# Fitting a minibinder to ribosomal RNA small subunit methyltransferase D

On the surface of ribosomal RNA small subunit methyltransferase D from Pseudomonadota, a short helical stretch presents a proline, a valine and a cysteine, with a polar asparagine among them. Next to it, another helix ends in a loop. This is the patch covered by a 94-residue minibinder, whose variants are compared here.

Target sequence: MSHHKPGQIRIIGGSHRSRLIVVENQPDLRPTGNRIRETLFNWVGPNIVCMRVLDLFAGSGILGFEALSRGAAHVTFVDNSRNAIKTLKTNAADLNFHSLSIVQSRAEDFVQNCDETFDLIFIDPPFASDAIQRINGIITAATHPGTLIYREFAKNQQPPEPDKQYFSCLKQKSGGQVNYQLWKRHE

Starting binder: RRFTEEELREFLDEAEEIDDEEELFEAVLEAIEGLGYLLEDYDISEEEMERFYKNLDFFKEYLTEAYEDGDLEGLKEVLRAVKEYLDIIMKKVQ

Folding the sequences together gives this model.
């Protein structure tokens, strides 16, 4: 059963199941709900083990922390907000997670300057943002064949699809106010 | 059971044909343990070995959860993940 208390959200599965993380109440931060997170990680399945993960609009960090709880090898958390960075650091320390990096940066700047690729990328920006469109044109450089990309966007938006020369949609679902998708980079 | 790399790949391929949940669970568990023993044949740093064993423990957790849920597809997903992990490991230790 999913519920939100002001300021807290629960890790659903893995080694830190039922542990709480602090969520700062900020205008554009909306943590991904329990049902959607359950679906996302069921889509990824046991392959999460060993994955290097990028949480490109980290916010509270719930997606990245859930990935760590489920066995991800490393999570890079990116957020432009100073308050989000402070919250991410506090939550990482409280949960005793060590296989992570926390970076204060605009998502576009991080991707353009990034020297590595990732196995799983979360793209979950604020709903009023055109960030999905801006990231869509540059995200391939942070991927390799086999990379999974999770995209979450408002139900009334129609962001451009990833470049179908490189990506195919594996899963897609609608729920509540959002659409969410899993894409894979193929060879 | 102690496998060579080739024997483990053949064992995993044969396990894909198993449709019985208990039989499949036992086969995949044996493959995970066999992979652990196979790693002992290579000159792997203590830090890397610890990471490999931790990941094998996560595979066992996924496998156990799928078995307890009666989730045959979940068991097969763990089998496929173990096969992919074997490839990853062998590339790293060469």
């Amino acid at each position: 059963m999913s519920h939100h208390k002001p300021g807290q959200i629960r890790i659903i599965g893995g080694s830190h199941r039922s542990r709480l993380i602090v969520v700062e109440n900020q205008p554009d931060l909306r943590p991904t709900g329990n049902r959607i997170r359950e679906t996302l990680f069921n889509w990824v399945g046991p392959n999460i083990v060993c994955m290097r993960v990028l949480d490109l609009f980290a916010g509270s960090g719930i997606l990245g922390f859930e990935a760590l709880s489920r066995g991800a090898a490393h999570v890079t958390f990116v957020d432009n907000s100073r308050n989000a960075i402070k919250t991410l650091k506090t939550n990482a320390a409280d949960l005793n997670f060590h296989s992570l990096s926390i970076v204060q940066s605009r998502a576009e700047d991080f991707v353009q300057n990034c020297d590595e690729t990732f196995d799983l990328i979360f793209i979950d920006p604020p709903f009023a943002s055109d960030a999905i469109q801006r990231i869509n044109g540059i995200i391939t450089a942070a991927t390799h064949p086999g990379t999974l990309i999770y995209r979450e966007f408002a139900k009334n938006q129609q962001p451009p699809e990833p470049d179908k020369q490189y990506f195919s949609c594996l899963k897609q679902k609608s729920g509540g106010q959002v659409n969410y998708q899993l894409w894979k980079r193929h060879e | 059971r102690r496998f060579t790399e080739e024997e483990l790949r053949e064992f995993l391929d044969e396990a894909e044909e198993i449709d019985d949940e208990e039989e499949l669970f036992e086969a995949v568990l044996e493959a995970i343990e066999g992979l652990g023993y196979l790693l002992e044949d290579y000159d792997i740093s203590e830090e890397e070995m610890e990471r490999f064993y931790k990941n094998l423990d996560f595979f066992k957790e996924y496998l156990t959860e799928a078995y307890e849920d009666g989730d045959l597809e979940g068991l097969k997903e763990v089998l496929r993940a173990v096969k992919e992990y074997l490839d990853i490991i062998m590339k790293k230790v060469q």

Every structure and binding outcome below is a computational prediction, not a measurement.

In the starting design, helix 3 of the binder sets Asn55, Phe58 and Phe59 around target Val49, with Tyr62 alongside. Helix 4 brings Glu77, Val78 and Ala81 against target Pro46, and Tyr85 against target Cys50. Each variant is made from the best design so far and compared with it.

## Around the target's proline and valine

E77L replaces a binder glutamate that rests on target Pro46. Would a colleague be justified in expecting poorer binding? No, predicted binding is comparable, and the starting design stays. Leucine only grazes the proline, so its hydrophobic surface seems to find little use.

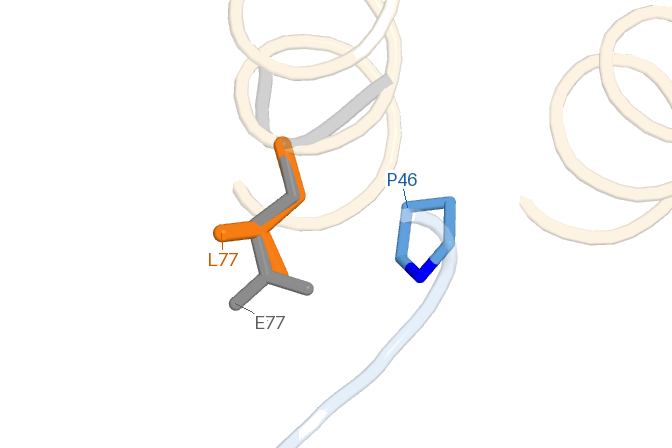
E77L beside target Pro46, with the old side chain in gray, the new one in orange and the target in blue. Here and below, any dashes link polar atoms that lie close in one sampled model; the text goes by what most predictions agree on, which may be fewer bonds.

N55Q lengthens a helix 3 amide that touches target Val49. Does binding rise? Yes, it is predicted to rise, and N55Q is carried forward. Gln55 still touches Val49, while binder Phe58 loses its contact with that valine. An extra methylene gives the amide more reach, but the contacts do not clearly explain the gain.

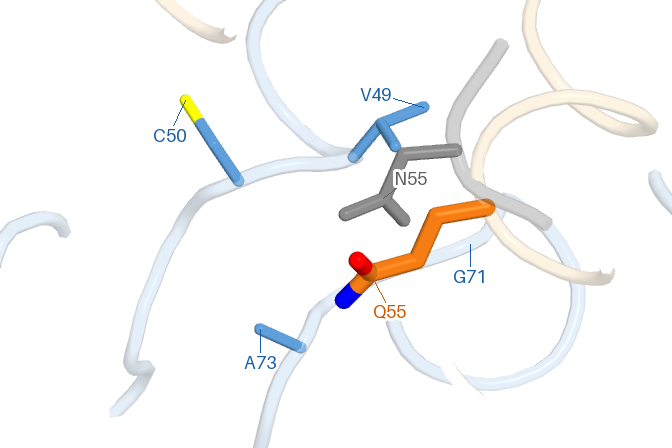
N55Q with target Val49, Cys50, Gly71 and Ala73.

I89V trims a helix 4 residue that has no lasting contact with the target. Is this variant tighter or looser? Neither: predicted affinity is about the same, and Ile89 stays. Valine also remains clear of the target. Binder Tyr85 picks up the contact with target Cys50 seen in the starting design, without evident benefit.

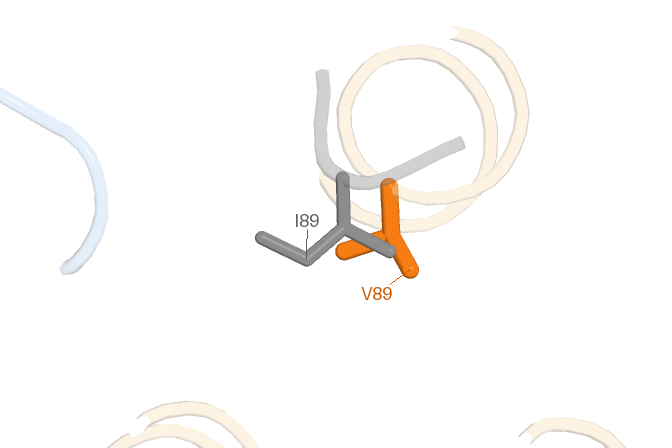
I89V, with no target residue near enough to draw.

E77N puts a shorter, neutral amide in place of the glutamate on target Pro46. Is it true that binding suffers? Yes, predicted binding is far weaker, and the binder can no longer be placed reliably on the target. Asparagine favors helices much less than glutamate or leucine does, so it may unsettle helix 4.

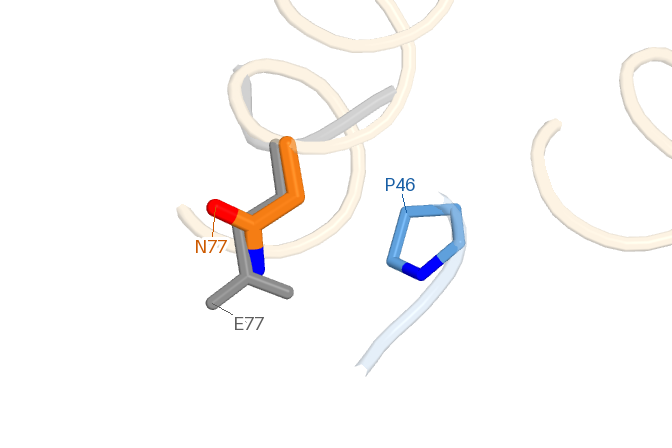
E77N overlaid on the earlier design's pose, with target Pro46.

## Where helices 3 and 4 meet the target

A81L+E84K alters two helix 4 positions: Ala81 sits against target Pro46 and Asn47, and Glu84 just brushes Asn47. Does the pair raise affinity? No, computed affinity falls steeply, leaving no dependable model of the complex. Leucine may crowd a space suited to a methyl group, or the charge reversal may be unfavorable. This variant cannot separate the two.

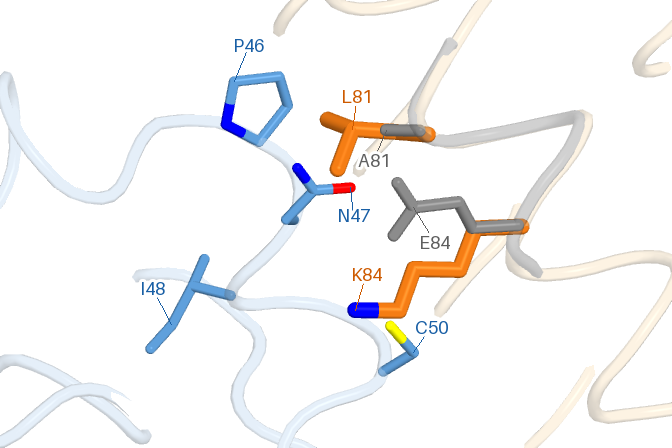
A81L+E84K overlaid on the earlier pose, with target Pro46, Asn47, Ile48 and Cys50.

Y62D+A81S changes both helices. Binder Tyr62 lies across target Pro46, Ile48 and Val49 and hydrogen bonds to the backbone of Arg70, while binder Ala81 meets target Pro46 and Asn47. Is the result tighter or looser? It is predicted to be far looser, with no settled binding position. Aspartate probably cannot replace the ring's broad packing or the hydroxyl's reach, though the polar serine may share the blame.

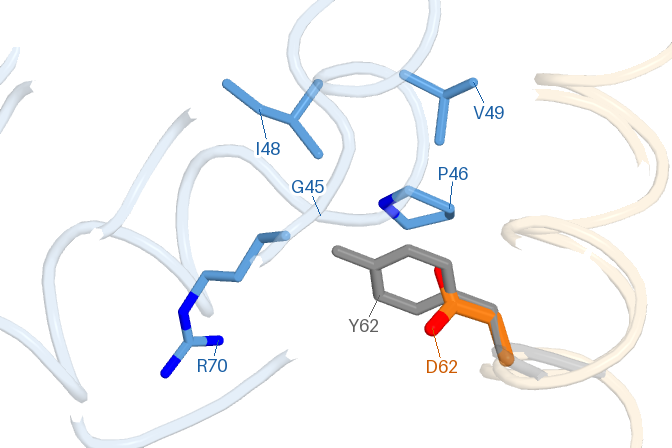
Y62D overlaid on the earlier pose, with target Gly45, Pro46, Ile48, Val49 and Arg70.

V78I+A81F enlarges two binder residues that touch target Pro46, the alanine also reaching Asn47. A colleague suspects weaker binding; do the predictions agree? They do, by a wide margin, and they offer no trustworthy pose. The added bulk may hold helix 4 away from the proline, although neither change is tested alone.

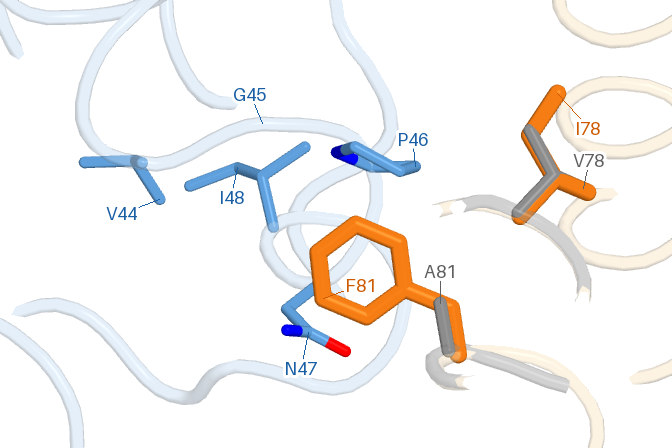
V78I+A81F overlaid on the earlier pose, with target Val44 through Ile48.

F58L removes a helix 3 ring that contacts target Ser15, Ser69, Arg70 and Gly71. Does binding improve? No, modelled binding drops sharply, and the binder's placement becomes uncertain. A flat ring can lie closely against the backbone around a glycine, and the smaller, branched leucine probably covers this surface less well.

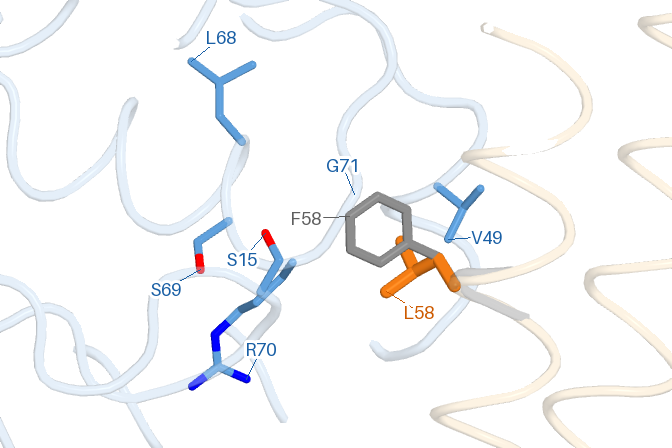
F58L overlaid on the earlier pose, with target Ser15, Val49 and Leu68 through Gly71.

## Helix 4 beside target Pro46

E77V swaps the glutamate leaning on target Pro46 for a compact hydrophobic residue. Does it tighten or loosen the interaction? The prediction is much looser, with no pose firm enough to read contacts from. Since leucine is tolerated, losing the charge is an unlikely explanation. Valine branches right next to the backbone, which tends to suit helices poorly.

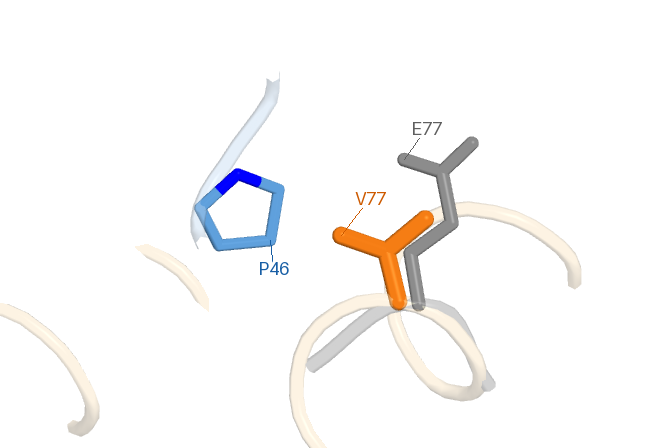
E77V overlaid on the earlier pose, with target Pro46.

E77Y offers target Pro46 an aromatic ring in place of that same glutamate. Is it fair to expect poorer binding? Yes, computed binding is far poorer, and the complex has no reliable arrangement. Rings often stack well on proline, but this one may be too bulky. Tyrosine, like asparagine and valine, is also a weaker helix former than glutamate or leucine.

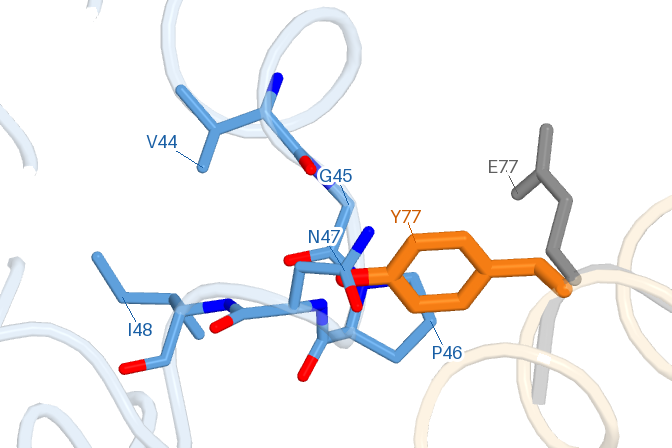
E77Y overlaid on the earlier pose, with target Val44 through Ile48.

## The contact with target Val49 and the helices behind it

The best design so far still carries only N55Q. F59L now shrinks a helix 3 side chain that presses on target Val49. Does affinity go up? Yes, predicted affinity rises greatly, and F59L is kept.

Leu59 retains the valine contact, and binder Gln55 gains hydrogen bonds to the backbone of target Val49 and Gly71. On helix 4, Glu84 now meets target Cys50, while Ala81 loses touch with target Asn47. The smaller side chain plausibly lets helix 3 settle where the glutamine can reach its partners.

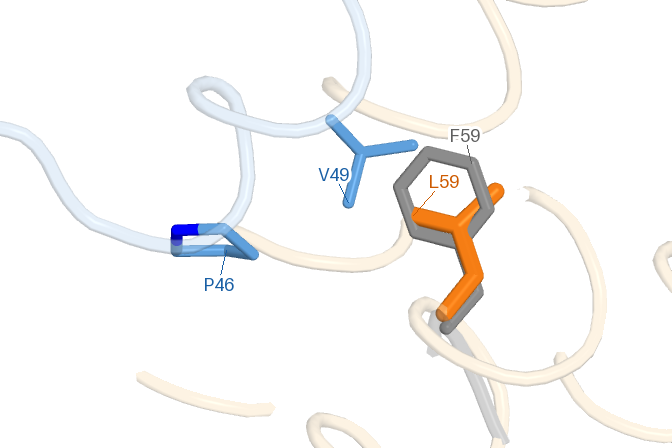
F59L with target Pro46 and Val49.

L86F enlarges a helix 4 residue that makes no persistent target contact. Is the variant a tighter or a looser binder? It is predicted to be tighter, so L86F joins N55Q and F59L. Phe86 does not engage the target either, so direct contacts cannot explain the gain. Better packing within the binder is one possibility.

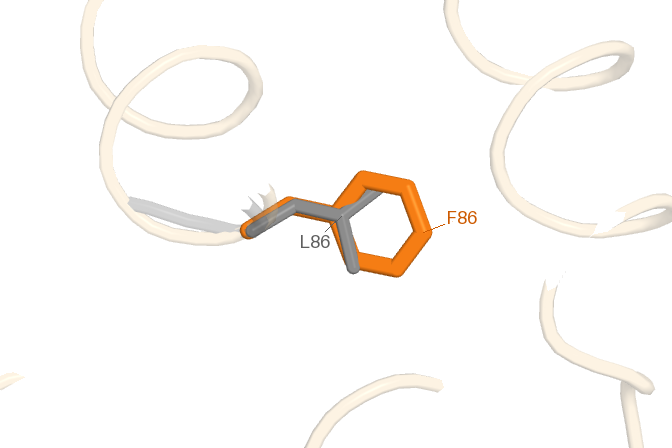
L86F, with no target residue close enough to show.

L59F restores the original ring where binder Leu59 touches target Val49, this time with binder Phe86 present. Is a colleague correct to expect a loss? Yes, a large loss of binding is predicted. The ring still meets the valine, but binder Gln55 loses its hydrogen bonds to the target backbone, and binder Glu84 loses the one it now makes to target Asn47. This supports the idea that size at position 59 governs the polar contacts around it.

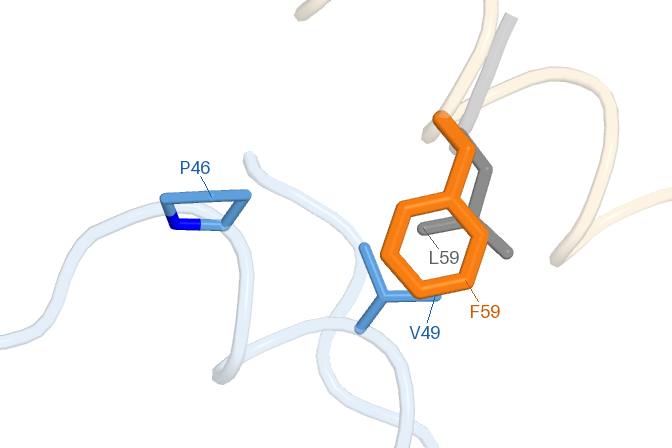
L59F with target Pro46 and Val49.

L59F+V78L enlarges both the binder leucine on target Val49 and the binder valine on target Pro46. Does binding rise when they change together? No, it falls heavily in the prediction, and no convincing pose emerges. L59F is already costly alone. V78L fails to rescue it and may add crowding.

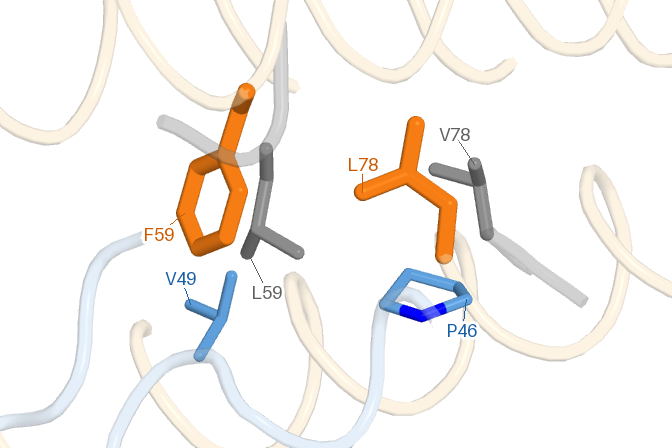
L59F+V78L with target Pro46 and Val49.

## The flanks, at target Gly71 and Cys50

F58W widens the binder ring lying on target Ser15, Ser69, Arg70 and Gly71. Is the hold tighter or looser? Far looser, according to the prediction. Tryptophan keeps those partners and adds target Gly14 and Val49, so the contacts alone do not account for the loss. With leucine also faring badly, the site seems to prefer phenylalanine's size and shape.

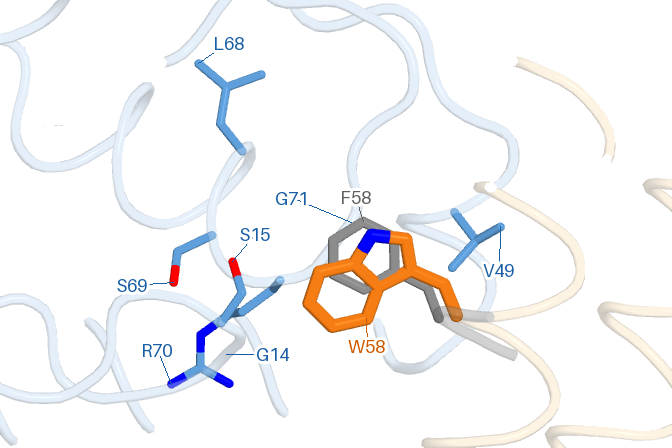
F58W with target Gly14, Ser15, Val49 and Leu68 through Gly71.

Y85Q trades the helix 4 ring on target Cys50 for a flexible amide. Does a suspicion of weaker binding hold up? Yes, modelled binding is much weaker. Gln85 still touches the cysteine, but the hydrogen bonds from binder Gln55 to target Val49 and Gly71 disappear, as does the one from binder Glu84 to target Asn47. The tyrosine may brace the binder in an orientation that allows them.

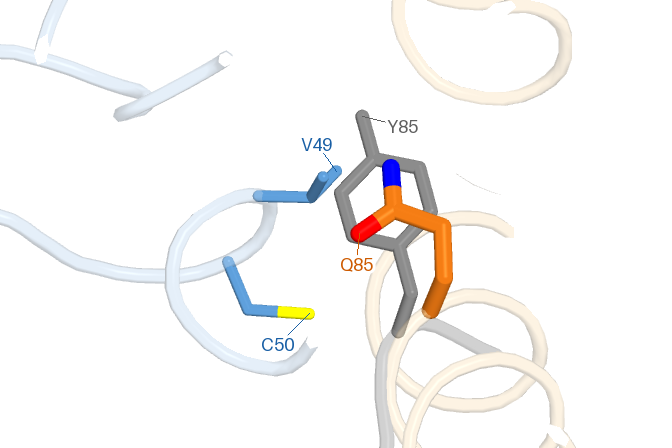
Y85Q with target Val49 and Cys50.

E61M+E84N removes two negative charges from the binder. Glu61, on helix 3, has no regular target contact, while Glu84 hydrogen bonds to target Asn47 and touches Cys50. Does binding increase? Yes, predicted binding increases, and both changes are kept. Asn84 preserves the hydrogen bond but gives up the cysteine contact, and Met61 stays off the target. Reduced charge or altered internal packing might help, but neither change can be credited separately.

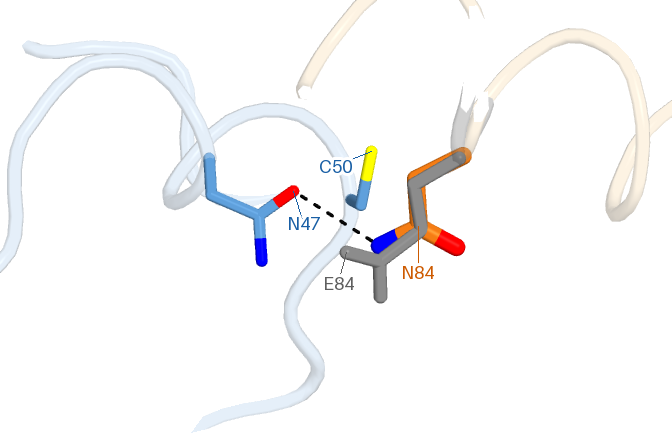
E84N with target Asn47 and Cys50.

## The whole interface

The best design overall is N55Q+F59L+E61M+E84N+L86F. It is predicted to bind far better than the start, and its interface is modelled with confidence.

Final binder: RRFTEEELREFLDEAEEIDDEEELFEAVLEAIEGLGYLLEDYDISEEEMERFYKQLDFLKMYLTEAYEDGDLEGLKEVLRAVKNYFDIIMKKVQ

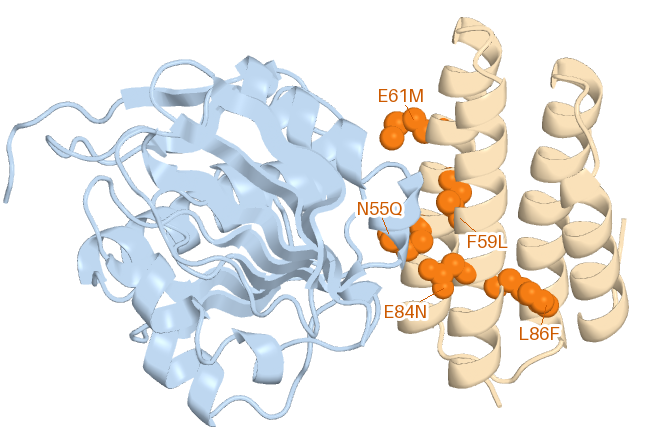
The final complex, with the target in pale blue, the binder in pale orange and side chains that differ from the start as orange spheres.

On binder helix 3, the predictions favor glutamine at 55 to bond with the backbone of target Val49 and Gly71, together with leucine at 59 against that valine. They favor phenylalanine at 58 over the surface around target Gly71. Tyrosine at 62 spans target Pro46, Ile48 and Val49 and bonds to the Arg70 backbone, though its replacement is tested only in a pair.

On helix 4, the favored design surrounds target Pro46 with glutamate at 77 (leucine is comparable), valine at 78 and a small alanine at 81. Position 84 supplies a polar partner for target Asn47, while Tyr85 and Ile88 cover target Cys50. Away from the contact surface, phenylalanine is preferred to leucine at 86.

The predictions argue against phenylalanine at 59, leucine or tryptophan at 58, glutamine at 85, and asparagine, valine or tyrosine at 77. Paired changes also caution against extra bulk at 78 and 81. Overall, they favor hydrophobic side chains sized closely to the target's proline and valine, leaving the binder's polar groups within reach of the target backbone.